Nanobody variants against an Aeromonas SOCS box domain-containing protein

The target, a SOCS box domain-containing protein from Aeromonas (possibly just one domain of it): MLPLIFATLLLINDPKPTMEAQDICEQFVRTRIEIASFDEISALPIPQKVGEWLVEGQVKGPEGPLLFACHLDHQAERWILLNFSLWAPQPIKEV

The starting nanobody (VHH): EVQLVESGGRLVRTGGSLRLSCAASGFTSSINTMGWFRQAPGKEREVVAAIHNHIRWTWHADFVKGRFTISRDNAKNTVYLQMNSLKPEDTAVYYCAAASRFRRLIDADYWGQGTQVTVSS

Here is the predicted structure of the unmutated complex.
Amino acid sequence: MLPLIFATLLLINDPKPTMEAQDICEQFVRTRIEIASFDEISALPIPQKVGEWLVEGQVKGPEGPLLFACHLDHQAERWILLNFSLWAPQPIKEV
Amino acid sequence: EVQLVESGGRLVRTGGSLRLSCAASGFTSSINTMGWFRQAPGKEREVVAAIHNHIRWTWHADFVKGRFTISRDNAKNTVYLQMNSLKPEDTAVYYCAAASRFRRLIDADYWGQGTQVTVSS
Repeated sequence: MLPLIFATLLLINDPKPTMEAQDICEQFVRTRIEIASFDEISALPIPQKVGEWLVEGQVKGPEGPLLFACHLDHQAERWILLNFSLWAPQPIKEV
Repeated sequence: EVQLVESGGRLVRTGGSLRLSCAASGFTSSINTMGWFRQAPGKEREVVAAIHNHIRWTWHADFVKGRFTISRDNAKNTVYLQMNSLKPEDTAVYYCAAASRFRRLIDADYWGQGTQVTVSS
């Protein structure tokens, strides 16, 4: 008991909720795009907001790369999507 | 390269209001999060508020909740900090900061030069 609690405290970012936040956000992306291949994803807890997470990522869509973000709340074993956006990266504008 | 220019800092009375502006220019398409930090003399720099450029997400530190509001004007590529009910302890240099994709605002890549806010008794 004590060693597991101590190890969890040393790993300030518990990998289970991090992976769950990523998975939930990916599920929402798949509801918007017929085909998704995920390139990058990052989930971070929001400071001073217990249970809230910001997930950002990139996916390969049918017409090129798309970026996404989810604002999630984790309450009582449930994940709630508070906000979501999916957008195309802007091309680099030449001067 | 992204350039951030703050404006709006000045002397105000306790209980007064002030709006700070942060204009972003240059290659801003990689920036997902912007926000405000402050640093009072003899204290560590602290994050005040953050806003995401692409989702409706804002964050405010507990010590300013209900008094300060961060917002963004997408057309002007400008972030604002509306500061109400100002107190002498809000006296600080306020810095605008911007973080690239997948980075936290605390790890921001770009910083403005700061704008002084002074709240008198």

The site was mostly strand surface with loops at its edges. In the starting model, the binder's CDR2 lay across target residues Ile46, Leu54, Ala69, His71 and the stretch from Asn83 to Trp87, while all three CDRs met the target's Glu56. Numbering runs sequentially along each chain and follows no antibody scheme.

Every structure and change in binding here was computed, and none was measured. Each mutant was made from, and compared with, the best design at that point, called the baseline.

1. Binding-wise, the F102G mutant was predicted to be essentially unchanged. Phe102 in CDR3 had rested against the target's Glu40, Glu56 and Gly57, and glycine kept only the backbone hydrogen bond to Glu56. The binder's Arg101 picked up a salt bridge to Glu40 and contact with Gly57, which may have offset the missing ring. The baseline stayed.

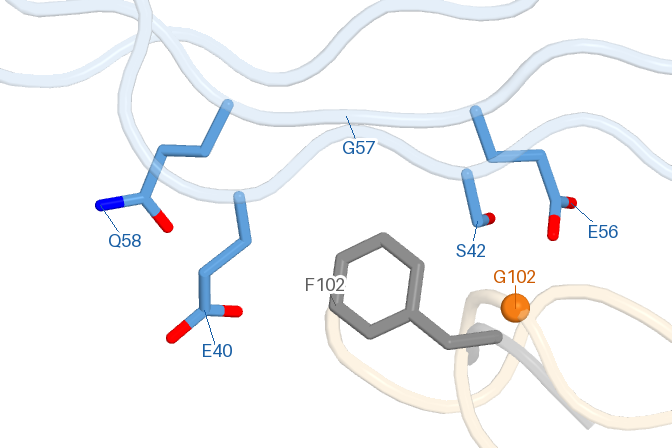
F102G, with the old side chain in gray, the new residue in orange and target residues including Glu40, Glu56 and Gly57 in blue. Throughout, dashed lines are the polar contacts of just the one model drawn; only those that persist from model to model count as bonds in the text.

2. Once I55F was introduced, the nanobody became a far weaker binder in the prediction. Ile55 in CDR2 had nestled against the target's Ala69, Phe84 and Ser85. The mutant could not be placed reliably, so it is only an inference that the ring was too bulky for that spot.

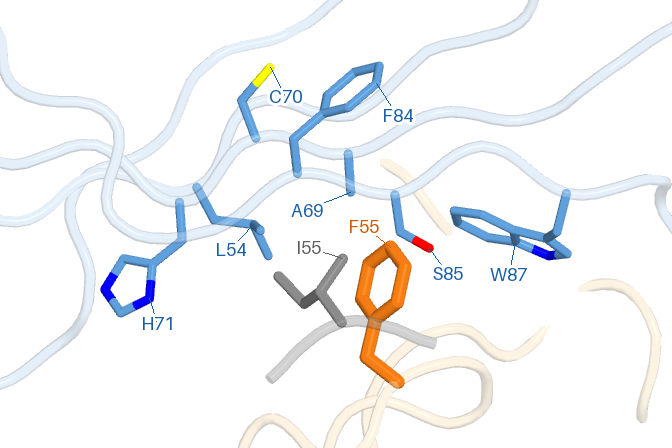
I55F among target residues Ala69, His71, Phe84 and Ser85.

3. With W57L included, the binder was expected to outbind the baseline. Trp57 in CDR2 had touched the target's Ile46 and His71; leucine kept both and added Lys49 and Leu54. A compact, branched side chain apparently fitted this largely nonpolar patch better, even though two hydrogen bonds disappeared, from binder Arg56 to target Asn83 and binder Trp59 to target Pro47. W57L was carried forward.

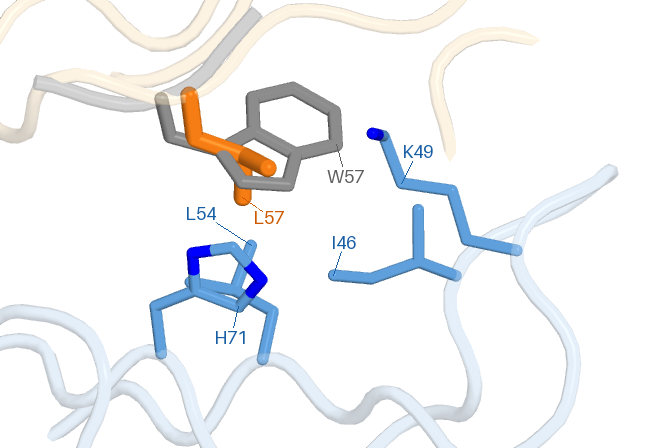
W57L with target residues Ile46, Lys49, Leu54 and His71.

4. When it came to R101A, modelled binding got worse. Alanine at this CDR3 position still touched the target's Leu67, as arginine had. Farther away, binder Phe27 lost target Ile92 and binder Trp59 lost target Lys49, but the local contacts did not explain the drop. Arginine stayed.

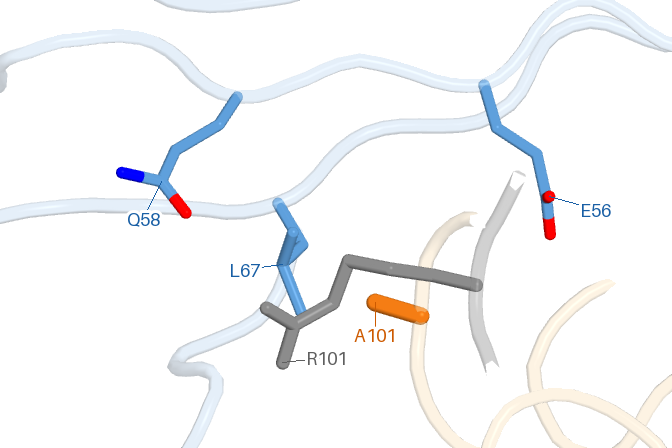
R101A near target residues Glu56, Gln58 and Leu67.

5. Predicted affinity after F102G, now made alongside Leu57, stood above that of the baseline. The ring's contacts with the target's Glu40, Ser42, Glu56 and Gly57 went, the backbone bond to Glu56 remained, and binder Arg101 again paired with Glu40. These changes closely resembled those in mutant 1, so they left the different outcome unexplained. The value of the replacement evidently depended on its background, and this time it was kept.

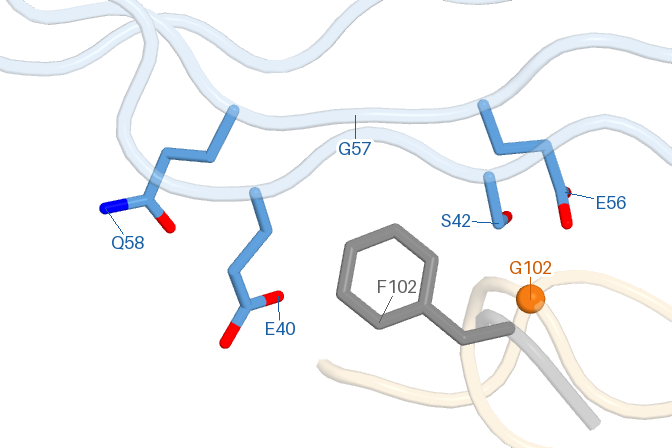
F102G beside target residues Glu40, Ser42, Glu56 and Gly57.

6. The I55R mutant was severely impaired in predicted binding. Isoleucine had been contacting the target's Ala69, Cys70, His71, Asn83 and Phe84, and with arginine no dependable complex emerged. A long, charged side chain was probably costly to bury there.

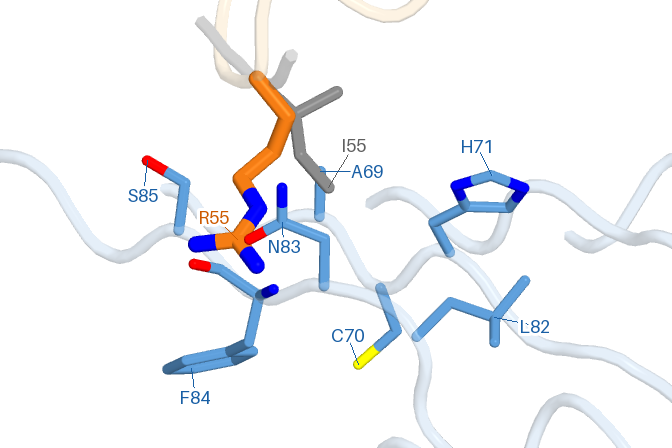
I55R with target residues Ala69, Cys70, His71, Asn83 and Phe84.

7. Once T33I was in place, the nanobody was computed to bind neither more tightly nor more weakly. Thr33 in CDR1 only grazed the target's Leu54 and Glu56, and isoleucine only grazed Leu54. The extra hydrophobic surface seemed to find little to cover, and it was not kept.

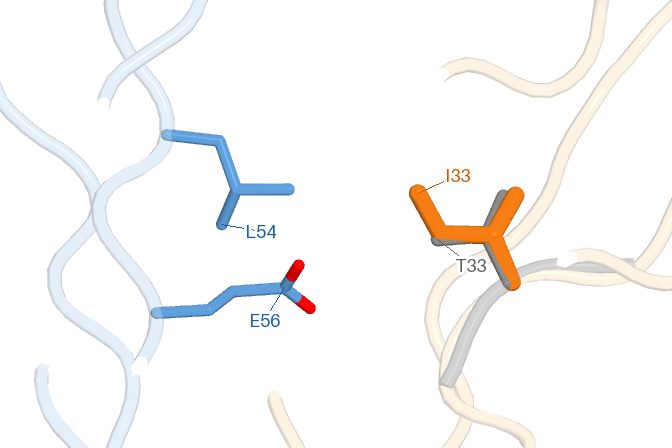
T33I near target residues Leu54 and Glu56.

8. Carrying I55H, the binder was expected to fall far short of the baseline. Ile55 had the same target neighbours as in mutant 6, whereas the histidine version had no well-defined binding position. A flat, polar ring was presumably a poor substitute for a branched hydrocarbon.

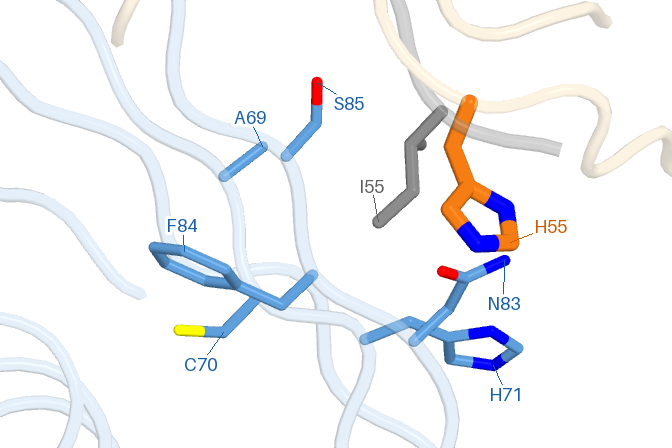
I55H among target residues Ala69, His71, Asn83 and Phe84.

9. As for S29Y+R56P+I106E, predicted binding got better. In CDR1, Ser29 had merely brushed the target's Leu67 and Gln90, while tyrosine lay against Pro89, a common pairing of aromatic ring and proline. In CDR2, Pro56 made firmer contact with target Asn83 than arginine had, and may have stiffened the loop. In CDR3, Ile106 had no lasting contact and glutamate just reached target Pro47. All three entered the baseline, with no way to divide the credit.

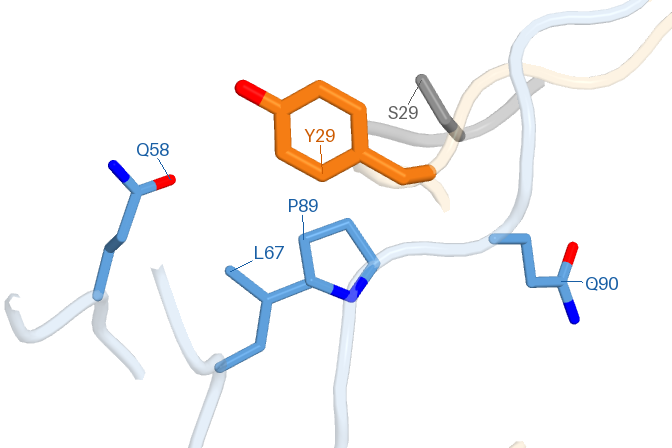
S29Y with target residues Leu67, Pro89 and Gln90.

10. Computed affinity after W59Y fell below that of the baseline. Trp59 in CDR2 had spread over the target's Ile46, Pro47 and Lys49, whereas tyrosine touched and hydrogen-bonded to Gln48 instead. The new polar bond apparently did not repay the loss of the indole's broad coverage of this loop.

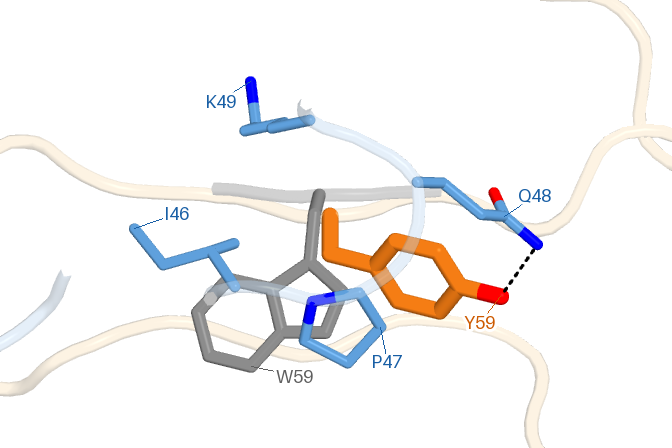
W59Y beside target residues Ile46, Pro47, Gln48 and Lys49.

11. Binding-wise, H52R+H54R+I55F was predicted to be badly impaired. In the baseline's CDR2, His52 touched target Leu54 and hydrogen-bonded to Glu56, His54 bonded to Ser85 and Trp87, and Ile55 sat against Ala69, His71, Phe84 and Ser85. No trustworthy arrangement was found for the mutant. I55F alone had been very damaging earlier, so little could be concluded about the arginines.

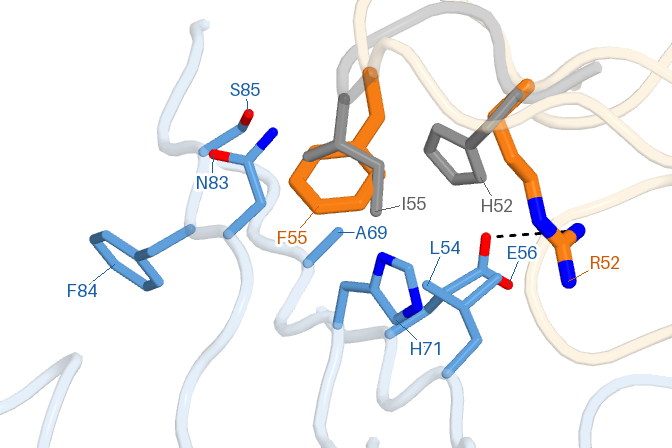
I55F and H52R with target residues Leu54, Glu56, Ala69 and His71.

12. Once R101S was introduced, the modelled binder was about as tight as before. By now Arg101 had a salt bridge to the target's Glu40, a hydrogen bond to Gln58 and contact with Glu56 and Leu67; serine only skimmed Glu56 and Gly57. Exposed charge pairs often yield little net energy, but the contacts did not explain why serine was tolerated when alanine, in an earlier background, was not. The baseline kept arginine.

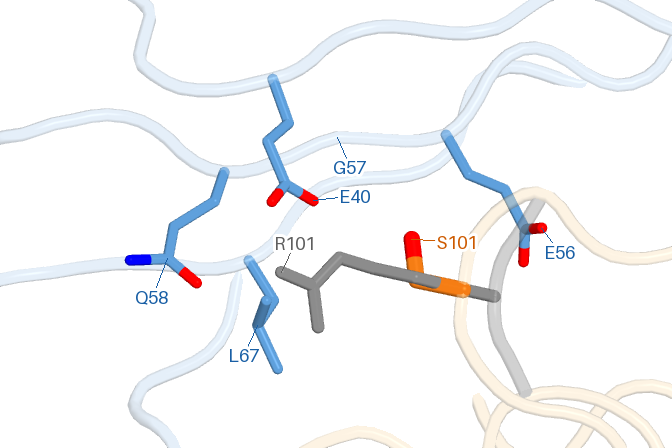
R101S near target residues Glu40, Glu56, Gln58 and Leu67.

13. With Y29N+H54V+I55Y included, the binder was predicted to underperform the baseline by a wide margin. Asn29 kept only a faint touch on the target's Pro89 and Gln90, and Val54 still met Trp87 but lacked histidine's hydrogen bonds. Tyr55 traded target Phe84 for Leu54 and bonded to His71 and Asn83, while binder residues Pro56, Leu57 and Arg101 lost Asn83, His71 and Leu67, respectively. The tyrosine may have displaced its neighbours, although its share of the damage was not isolated.

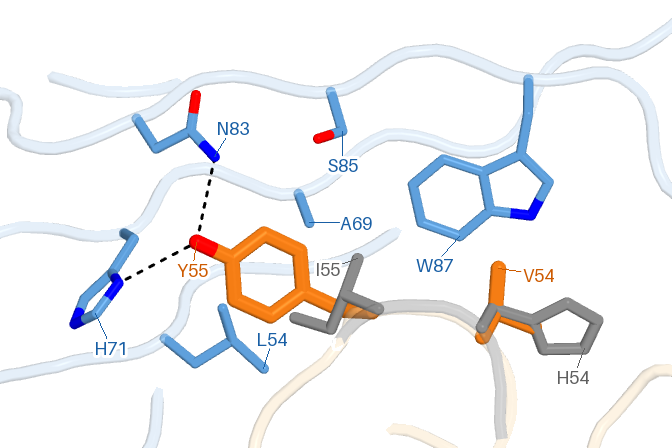
I55Y and H54V with target residues His71, Asn83, Ser85 and Trp87.

14. When it came to L57F, computed binding got much worse. Phenylalanine held the target's Ile46 and His71 but missed Lys49 and Leu54, as tryptophan had. Binder Trp59 also lost Ile46, and new hydrogen bonds from binder Thr58 and Trp59 to target Lys49 and Pro47 did not compensate. This suggested that shape mattered more here than hydrophobicity alone.

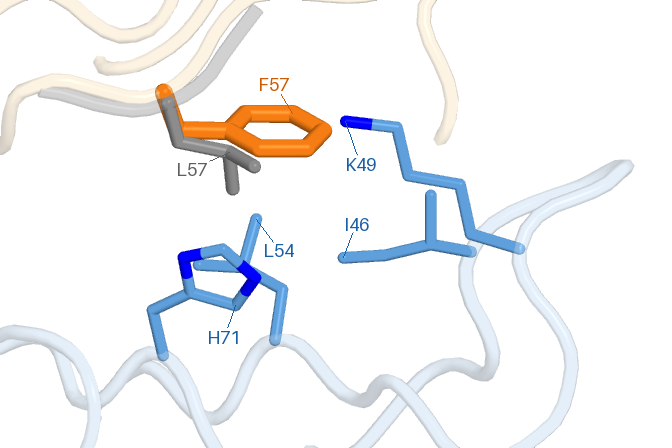
L57F among target residues Ile46, Lys49, Leu54 and His71.

15. Expected affinity after H52V stood below that of the baseline. Valine preserved the contact with target Leu54 but could not hydrogen-bond to Glu56, and binder Ile55 came away from target Phe84 and Ser85. His52 may therefore have both engaged the carboxylate and helped seat CDR2.

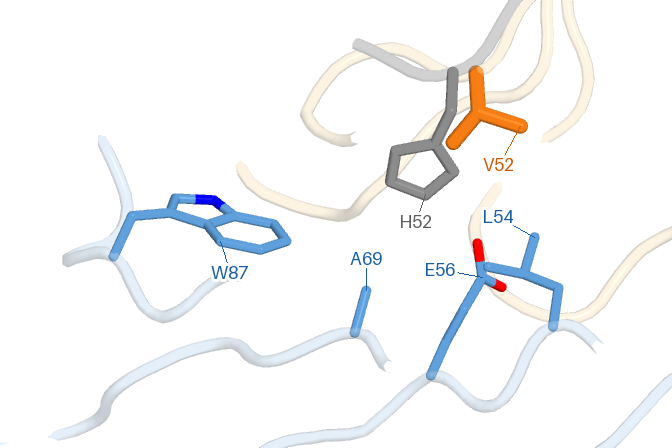
H52V near target residues Leu54, Glu56, Ala69 and Trp87.

16. The L57H mutant was strongly impaired in modelled binding. Of leucine's target partners, histidine retained only Ile46, which binder Trp59 lost. Trp59 gained a bond to the target's Pro47 backbone and binder Asn77 reached target Ile92, to no avail. Again a ring seemed to fit poorly, and its polarity probably added to the cost.

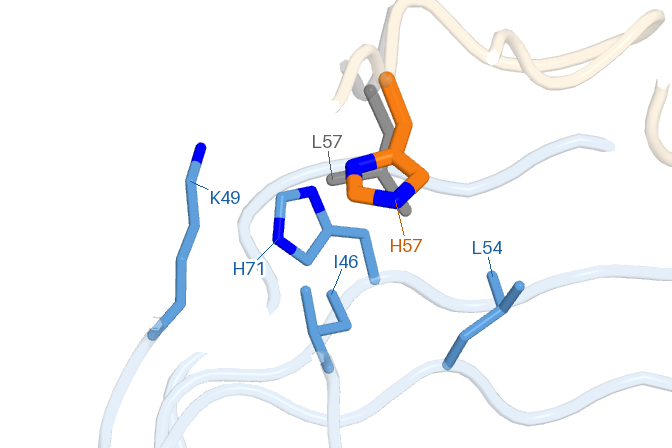
L57H with target residues Ile46, Lys49, Leu54 and His71.

17. Once Y29F+N32R+W59F was introduced, the nanobody became a much weaker predicted binder. Phe29 touched the target's Pro89 and added Gln90, and Arg32 in CDR1 replaced asparagine's hydrogen bond to Glu56 with a salt bridge. Phe59, however, left Ile46, Pro47 and Lys49 for Gln48, while binder Ile55 lost Phe84 and Ser85 and binder Leu57 lost His71. The resemblance to W59Y made position 59 a plausible contributor, without clearing the other replacements.

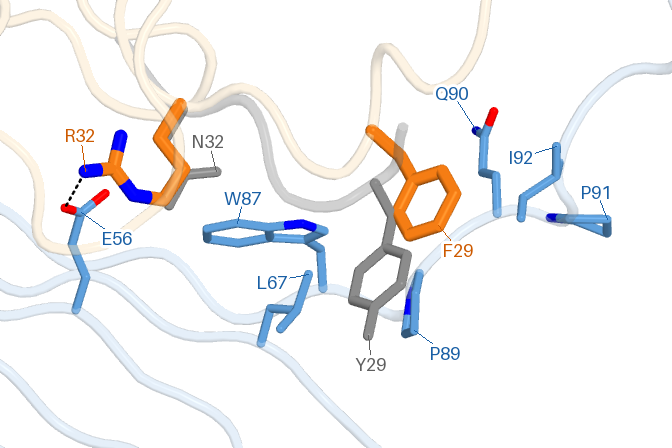
Y29F and N32R with target residues Glu56, Pro89 and Gln90.

The best design overall was mutant 9, which carried S29Y+R56P+W57L+F102G+I106E and was predicted to bind far better than the start.

Its sequence: EVQLVESGGRLVRTGGSLRLSCAASGFTYSINTMGWFRQAPGKEREVVAAIHNHIPLTWHADFVKGRFTISRDNAKNTVYLQMNSLKPEDTAVYYCAAASRGRRLEDADYWGQGTQVTVSS

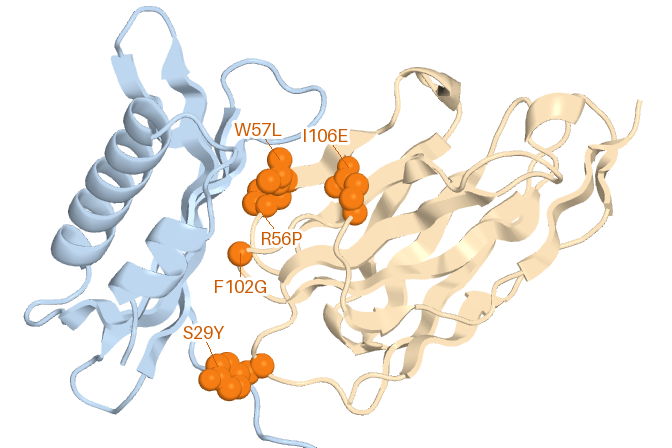
The whole final complex, with the target in pale blue, the binder in pale orange and side chains that differ from the start as orange spheres.

For this target, the predictions favored a binder built around a closely fitting CDR2. They preferred branched aliphatic side chains at its centre, with Ile55 against the target's Ala69, His71, Phe84 and Ser85, and Leu57 against Ile46, Lys49, Leu54 and His71. Beside these they favored the broad ring of Trp59 over the target's Ile46 to Lys49 loop, and a hydrogen-bonding histidine at 52 facing target Glu56. The binder's Asn32 and Gly102 backbone also bonded to Glu56, and its His54 to Ser85 and Trp87, though Asn32 and His54 were never replaced alone.

Around that core, the predictions favored glycine at 102 once Leu57 was present, and Tyr29, Pro56 and Glu106 as a set. Position 33 tolerated isoleucine, and position 101 gave mixed results. The things to avoid were rings or a charge at 55, rings at 57, a smaller aromatic at 59 and the loss of the hydrogen bond at 52. New polar contacts did not rescue predicted binding in any mutant that gave up Ile55, Leu57 or Trp59.